Side-chain swaps in a minibinder

The target is the anaerobic ribonucleoside-triphosphate reductase-activating protein of Escherichia coli O157:H7.

Target sequence: MNYHQYYPVDIVNGPGTRCTLFVSGCVHECPGCYNKSTWRVNSGQPFTKAMEDQIINDLNDTRIKRQGISLSGGDPLHPQNVPDILKLVQRIRAECPGKDIWVWTGYKLDELNAAQMQVVDLINVLVDGKFVQDLKDPSLIWRGSSNQVVHHLR

Starting binder, the first reference: QLLFSSKEDYENLIDFLNYFKDMKDSGEISQKKLSSIVRDLLSRLKKDPGDISKIKKIVYEVLILGKYKN

The predicted pose of the binder on its target:
């Protein structure tokens, strides 16, 4: 997969201090989406082994304690992204004890296939649903439009 | 519409600022890079103008006045 942005220290995209990865690739083409450049799976830069290692090291770094990682951007559950996301989430569970995992997706939880559900079975929070401009509500926490749901899975 | 609505939010901001200030003081990043990091943070938070004023005050207190250091 590719990614557009990585924040080693982020206080904006979820609770506490986090690592935040903005992946490339989105099938939803949401009107009014602020980051249209993330829609193409080939946009951004390659998600390398070195980038994956960086994330693991940052999550375990004691110079600033992170609560966990946020996976957002395009869609982490895009079929082209799932293999790399699953590998990353599996490593975090094995190598970063006590760190939570938050995922934003334009899919709905009830429409996910078996491969996507392998990722969901390993995360703490799923924010599901497309951003819908007509339902935009700036007062919402962790979501942009009222059709989206924050699922506290574990 | 409040981005910062809890004590934990302000504590996280202070930790964020101290971390990057320590990196600047140690020479790991430049003052220009620290300023860029802060500017990027403020651009991502500016959805509520009332909160931006409080955030800018905390930025000044931490980075200029050295408050909230451990």
């Amino acid at each position: 997969m590719n990614y557009h942005q990585y924040y080693p220290v982020d206080i904006v995209n979820g609770p506490g201090t986090r690592c935040t990865l903005f992946v490339s690739g989105c099938v939803h083409e949401c009107p009014g989406c602020y980051n249209k450049s993330t829609w193409r799976v080939n946009s951004g830069q390659p998600f390398t082994k070195a980038m994956e290692d960086q994330i693991i090291n940052d999550l375990n770094d004691t110079r600033i304690k992170r609560q966990g990682i946020s996976l957002s951007g395009g869609d982490p559950l895009h079929p082209q992204n799932v293999p790399d996301i699953l590998k990353l989430v599996q490593r975090i569970r094995a190598e970063c004890p006590g760190k939570d995992i938050w995922v934003w997706t334009g899919y709905k939880l009830d429409e996910l296939n078996a491969a996507q559900m392998q990722v969901v079975d390993l995360i703490n929070v799923l924010v599901d649903g497309k951003f819908v401009q007509d339902l935009k509500d700036p007062s919402l926490i962790w979501r942009g439009s009222s059709n989206q749901v924050v699922h506290h899975l574990r | 519409q409040l981005l910062f609505s809890s004590k934990e939010d302000y504590e996280n901001l202070i930790d964020f600022l101290n971390y990057f200030k320590d990196m600047k003081d140690s020479g790991e990043i430049s003052q220009k890079k620290l300023s860029s990091i802060v500017r990027d943070l403020l651009s991502r938070l500016k959805k509520d103008p009332g909160d931006i004023s409080k955030i800018k005050k905390i930025v000044y207190e931490v980075l200029i006045l050295g408050k909230y250091k451990n």

All structures and outcomes here are predictions from a structural model, plausible but untested by experiment.

1. Were the binder to carry D15M, how would it fare against the target? Likely far worse than the reference. Asp15, in the binder's first helix, only grazes target Ile64, yet with methionine there the binder cannot be placed reliably. So faint a contact does not explain the loss.

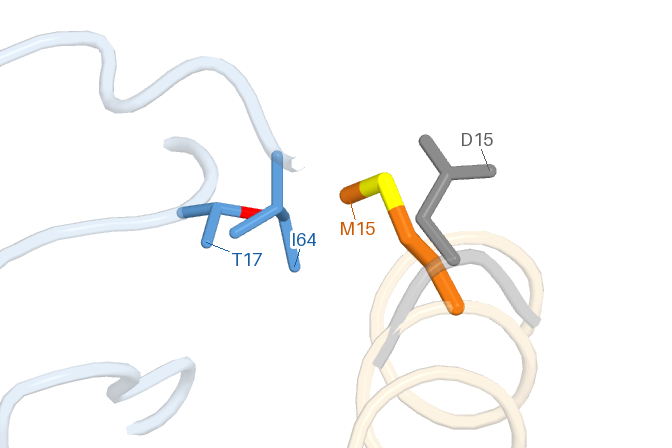
D15M near target Thr17 and Ile64, with the old side chain gray, the new one orange and target residues blue. In every panel, a dashed line is a polar contact in that particular model; the text counts only contacts that most of the models share.

2. Is binding impaired by D9F? No, it is predicted to improve, and this design becomes the reference. Asp9, in the first helix, has no steady partner, whereas phenylalanine rests against target Ile11, plausibly shielding that hydrophobic side chain from water. Binder Leu3 also gains contact with target Trp142, and binder Phe4 with target Val12.

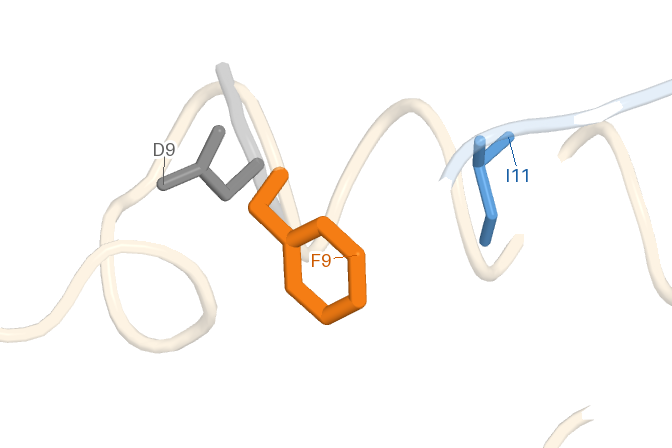
D9F with target Ile11.

3. Would you expect F4N to loosen the binder's hold? Yes, the modelled hold loosens, so Phe4 stays. This loop residue lies against target Val12, while asparagine merely brushes target Gly14, Pro15, Gly16 and Trp142. Other contacts go too, including binder Asp40's hydrogen bond to target Tyr7. A small polar amide probably cannot replace the ring as a hydrophobic anchor.

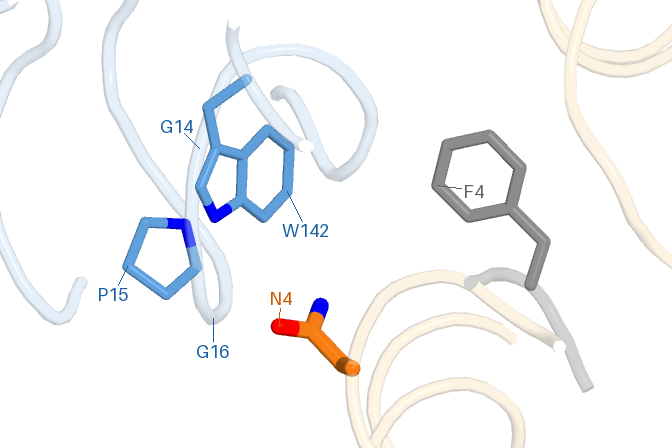
F4N with target Gly14, Pro15, Gly16 and Trp142, the old binder overlaid on the new pose.

4. How does E28Y alter the interaction? It is predicted to be greatly diminished, and the swap is dropped. Glu28, in a binder loop, forms a salt bridge with target Arg63. With tyrosine, no dependable binding arrangement emerges, which suggests that the negative charge matters here.

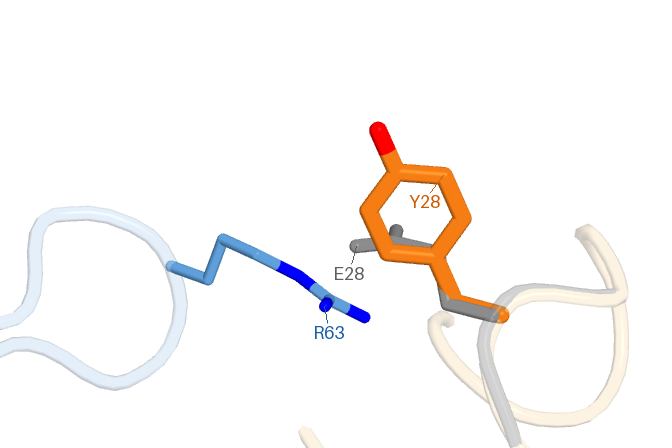
E28Y with target Arg63, the old binder overlaid on the new pose.

5. Would the binder bind better or worse after N12A? Much worse, by prediction, so Asn12 stays. In the first helix, asparagine touches target Gly16; alanine keeps that contact and adds target Ile11. However, binder Phe4 and Leu45 leave target Val12, and binder Asp40 loses its hydrogen bond. Removing the polar group may unsettle how the binder sits.

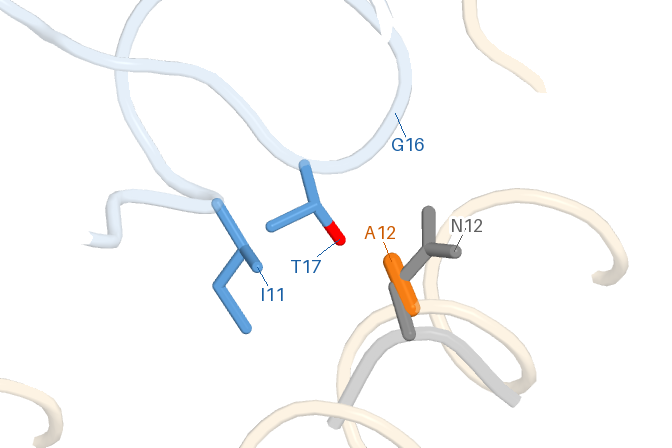
N12A with target Ile11, Gly16 and Thr17.

6. Is it true that L3P would impair recognition of the target? True, recognition is expected to suffer, and the reference stands. At this loop position, both leucine and proline meet target Ile141 and Trp142. The neighbouring binder Phe4 trades target Val12 for Trp142, so proline's constrained backbone may redirect the loop in this design.

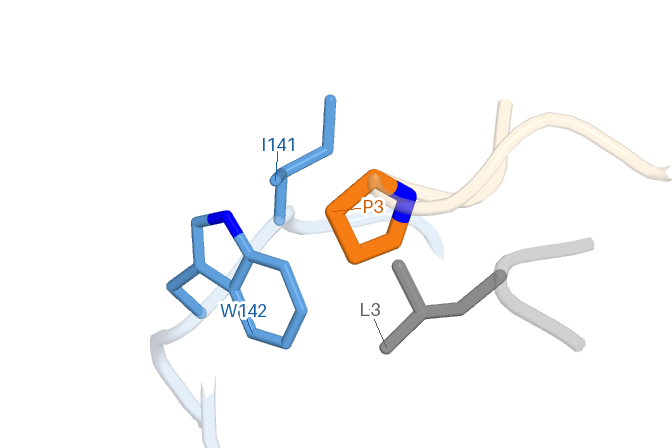
L3P with target Ile141 and Trp142, the old binder overlaid on the new pose.

7. How would a binder carrying L3H fare? Likely on par with the reference, which is retained. Histidine keeps leucine's contact with target Ile141, gives up Trp142 and hydrogen-bonds to the backbone of target Leu140. Binder Gln1 reaches target Pro138, Arg143 and Gly144, while binder Phe4 and Leu45 lose target Val12. The gains and losses seem to cancel.

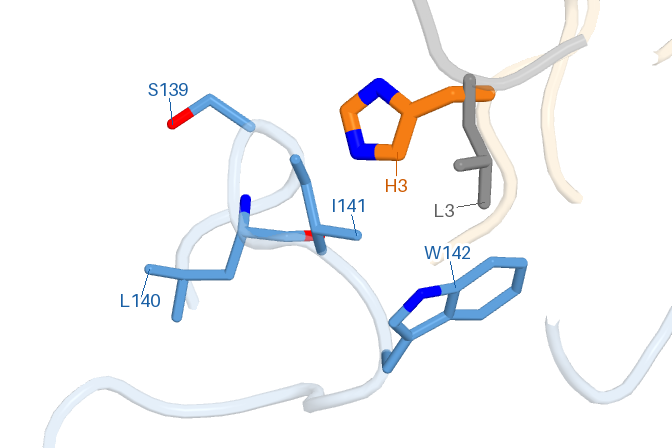
L3H with target Ser139, Leu140, Ile141 and Trp142.

8. Does D48K impair binding? Not at all; predicted binding is enhanced, and the swap joins D9F in the reference. Asp48, in a binder loop, makes no lasting contact, and lysine only skims target Val12. That hardly accounts for the gain, although the longer side chain or the reversed charge might contribute.

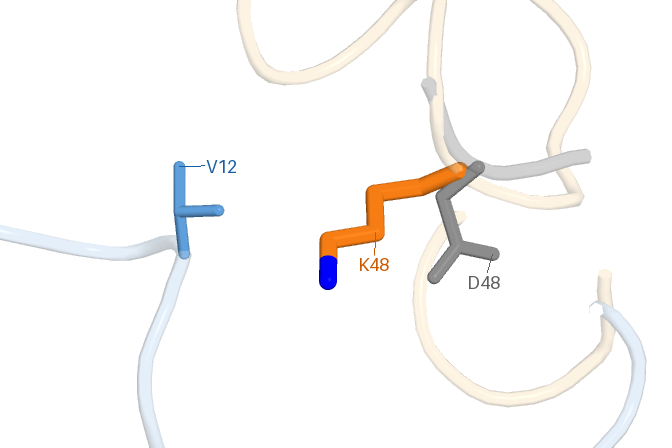
D48K with target Val12.

9. With Lys48 in the binder, would you expect L3P to loosen its hold? No, the computed hold tightens slightly, and Pro3 enters the reference. Proline again matches leucine's contacts with target Ile141 and Trp142, but this time binder Phe4 does not lose target Val12. The background differs from step 6 only by D48K, a sign that a swap's effect can depend on residues far away in sequence.

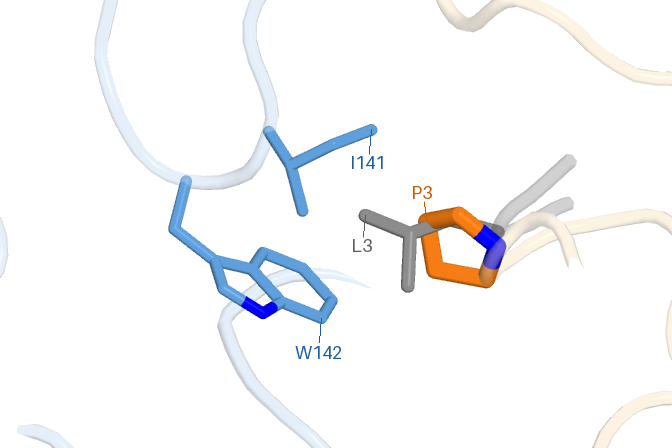
L3P with target Ile141 and Trp142.

10. What does Y19L do to the interaction? It sharply diminishes it in the model, so Tyr19 stays. From the first helix, tyrosine spans target Val9, Arg63 and Ile64. Leucine keeps the hydrophobic partners but misses Arg63, and binder Glu28's salt bridge disappears as well. The aromatic ring may hold the arginine in place for that pairing.

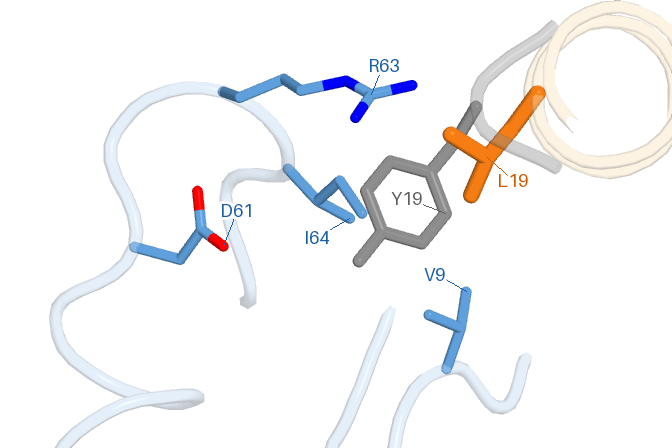
Y19L with target Val9, Asp61, Arg63 and Ile64.

11. Would binding be better or worse after N12T? Neither; it is predicted to be similar, and the reference keeps Asn12. Threonine retains target Gly16 and adds Ile11, while binder Pro49 gains target Pro138 and Ser139. Alanine touches the same residues from position 12 yet fares much worse, so threonine's polar group, or a size nearer asparagine's, may be what counts.

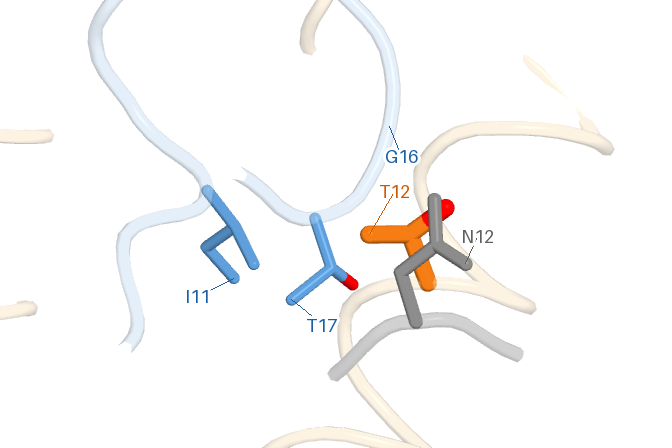
N12T with target Ile11, Gly16 and Thr17.

12. Is it true that Y19M would impair recognition? True, the predicted impairment is severe, and the swap is set aside. Of tyrosine's target partners, methionine keeps only Ile64. The binder shifts, its Pro3 and Phe4 losing contacts as its Leu2 finds target Leu140, Trp142 and Val150. As with leucine, hydrophobicity alone seems unable to replace tyrosine.

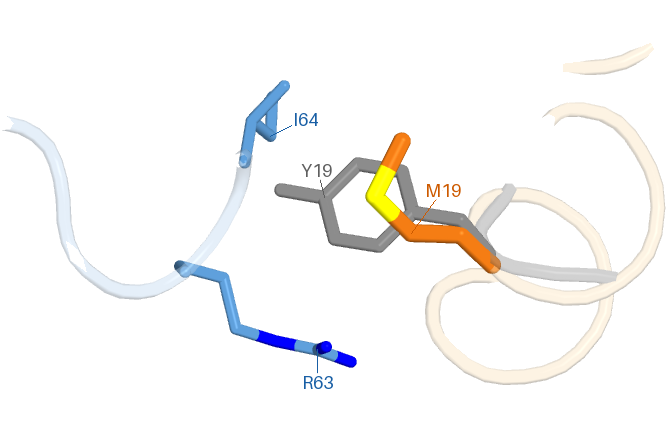
Y19M with target Arg63 and Ile64, the old binder overlaid on the new pose.

13. Were the binder to carry N12F, how would it fare? Likely far worse than the reference, which stands. Phenylalanine leaves asparagine's partner, target Gly16, for target Val9, Asp10, Ile11 and Thr17. Binder Phe9 loses target Ile11, and binder Phe4 moves onto it from target Val12 and Trp142. The bulky ring probably crowds a patch that its neighbours already cover.

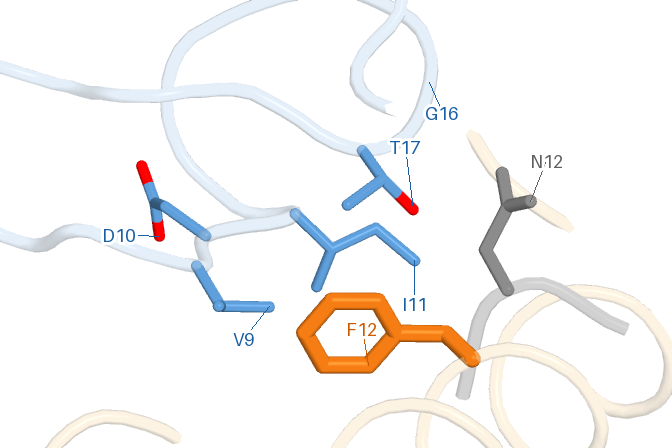
N12F with target Val9, Asp10, Ile11, Gly16 and Thr17.

14. Is binding impaired by D15V? Yes, heavily, according to the prediction, so Asp15 stays. Valine sits against target Ile64, which aspartate only grazes, while binder Phe4 loses target Trp142. With other contacts gained, the size of the drop is hard to explain. Since methionine also fares badly, the position may need a charged or polar residue.

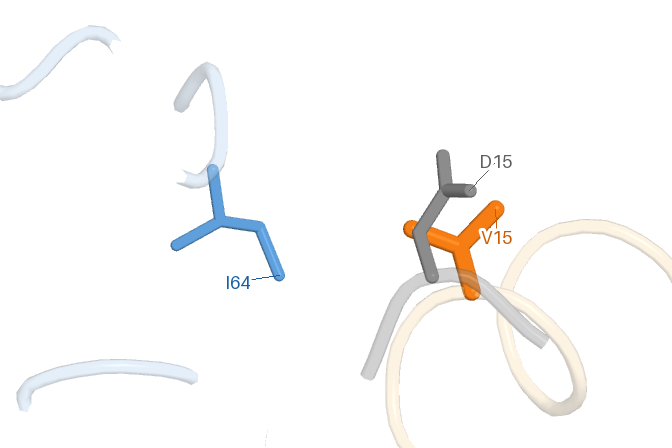
D15V with target Ile64.

15. Would you expect P49L to loosen the hold? No, the modelled hold is about the same, and the reference keeps Pro49. This loop proline lightly touches target Pro138, whereas leucine finds no stable partner. Binder Asp40 settles against target Tyr7, but position 49 itself appears to contribute little.

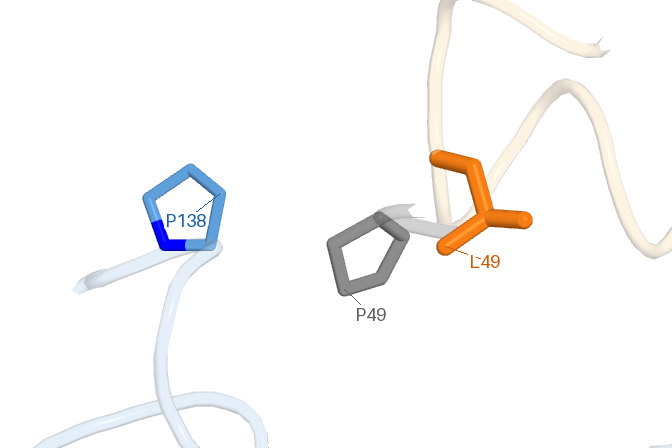
P49L with target Pro138.

The best design overall comes from step 9. It carries L3P+D9F+D48K and is predicted to bind far better than the starting binder.

Final sequence: QLPFSSKEFYENLIDFLNYFKDMKDSGEISQKKLSSIVRDLLSRLKKKPGDISKIKKIVYEVLILGKYKN

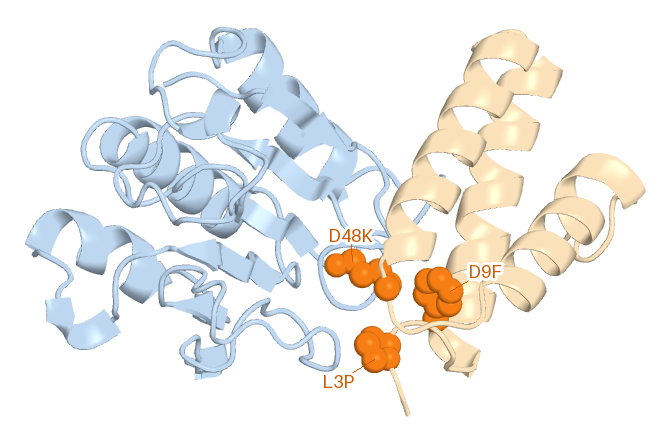
The whole final complex, with the target pale blue, the binder pale orange and the side chains of L3P+D9F+D48K as orange spheres.

For this target, the predictions favor hydrophobic cover over its loop residues Val9, Ile11 and Val12. Binder Phe16, Tyr19 and Phe20 cover Val9; binder Phe9, Leu13, Phe16 and Leu41 surround Ile11; and binder Phe4, Leu45 and the long chains of Arg44 and Lys48 meet Val12. Binder Pro3 extends this surface to target Ile141 and Trp142, though its small benefit depends on the rest of the sequence.

The favored design also pairs binder Glu28 with target Arg63, binder Arg44 with target Asp10, and binder Asp40 with target Tyr7. Within the binder, the predictions prefer aromatic rings at positions 4, 9 and 19, acidic side chains at 15 and 28, lysine over aspartate at 48, and a modest polar residue at 12. They argue against hydrophobic swaps at 15, tiny or bulky side chains at 12, and any swap at 19 or 28 that lets go of target Arg63.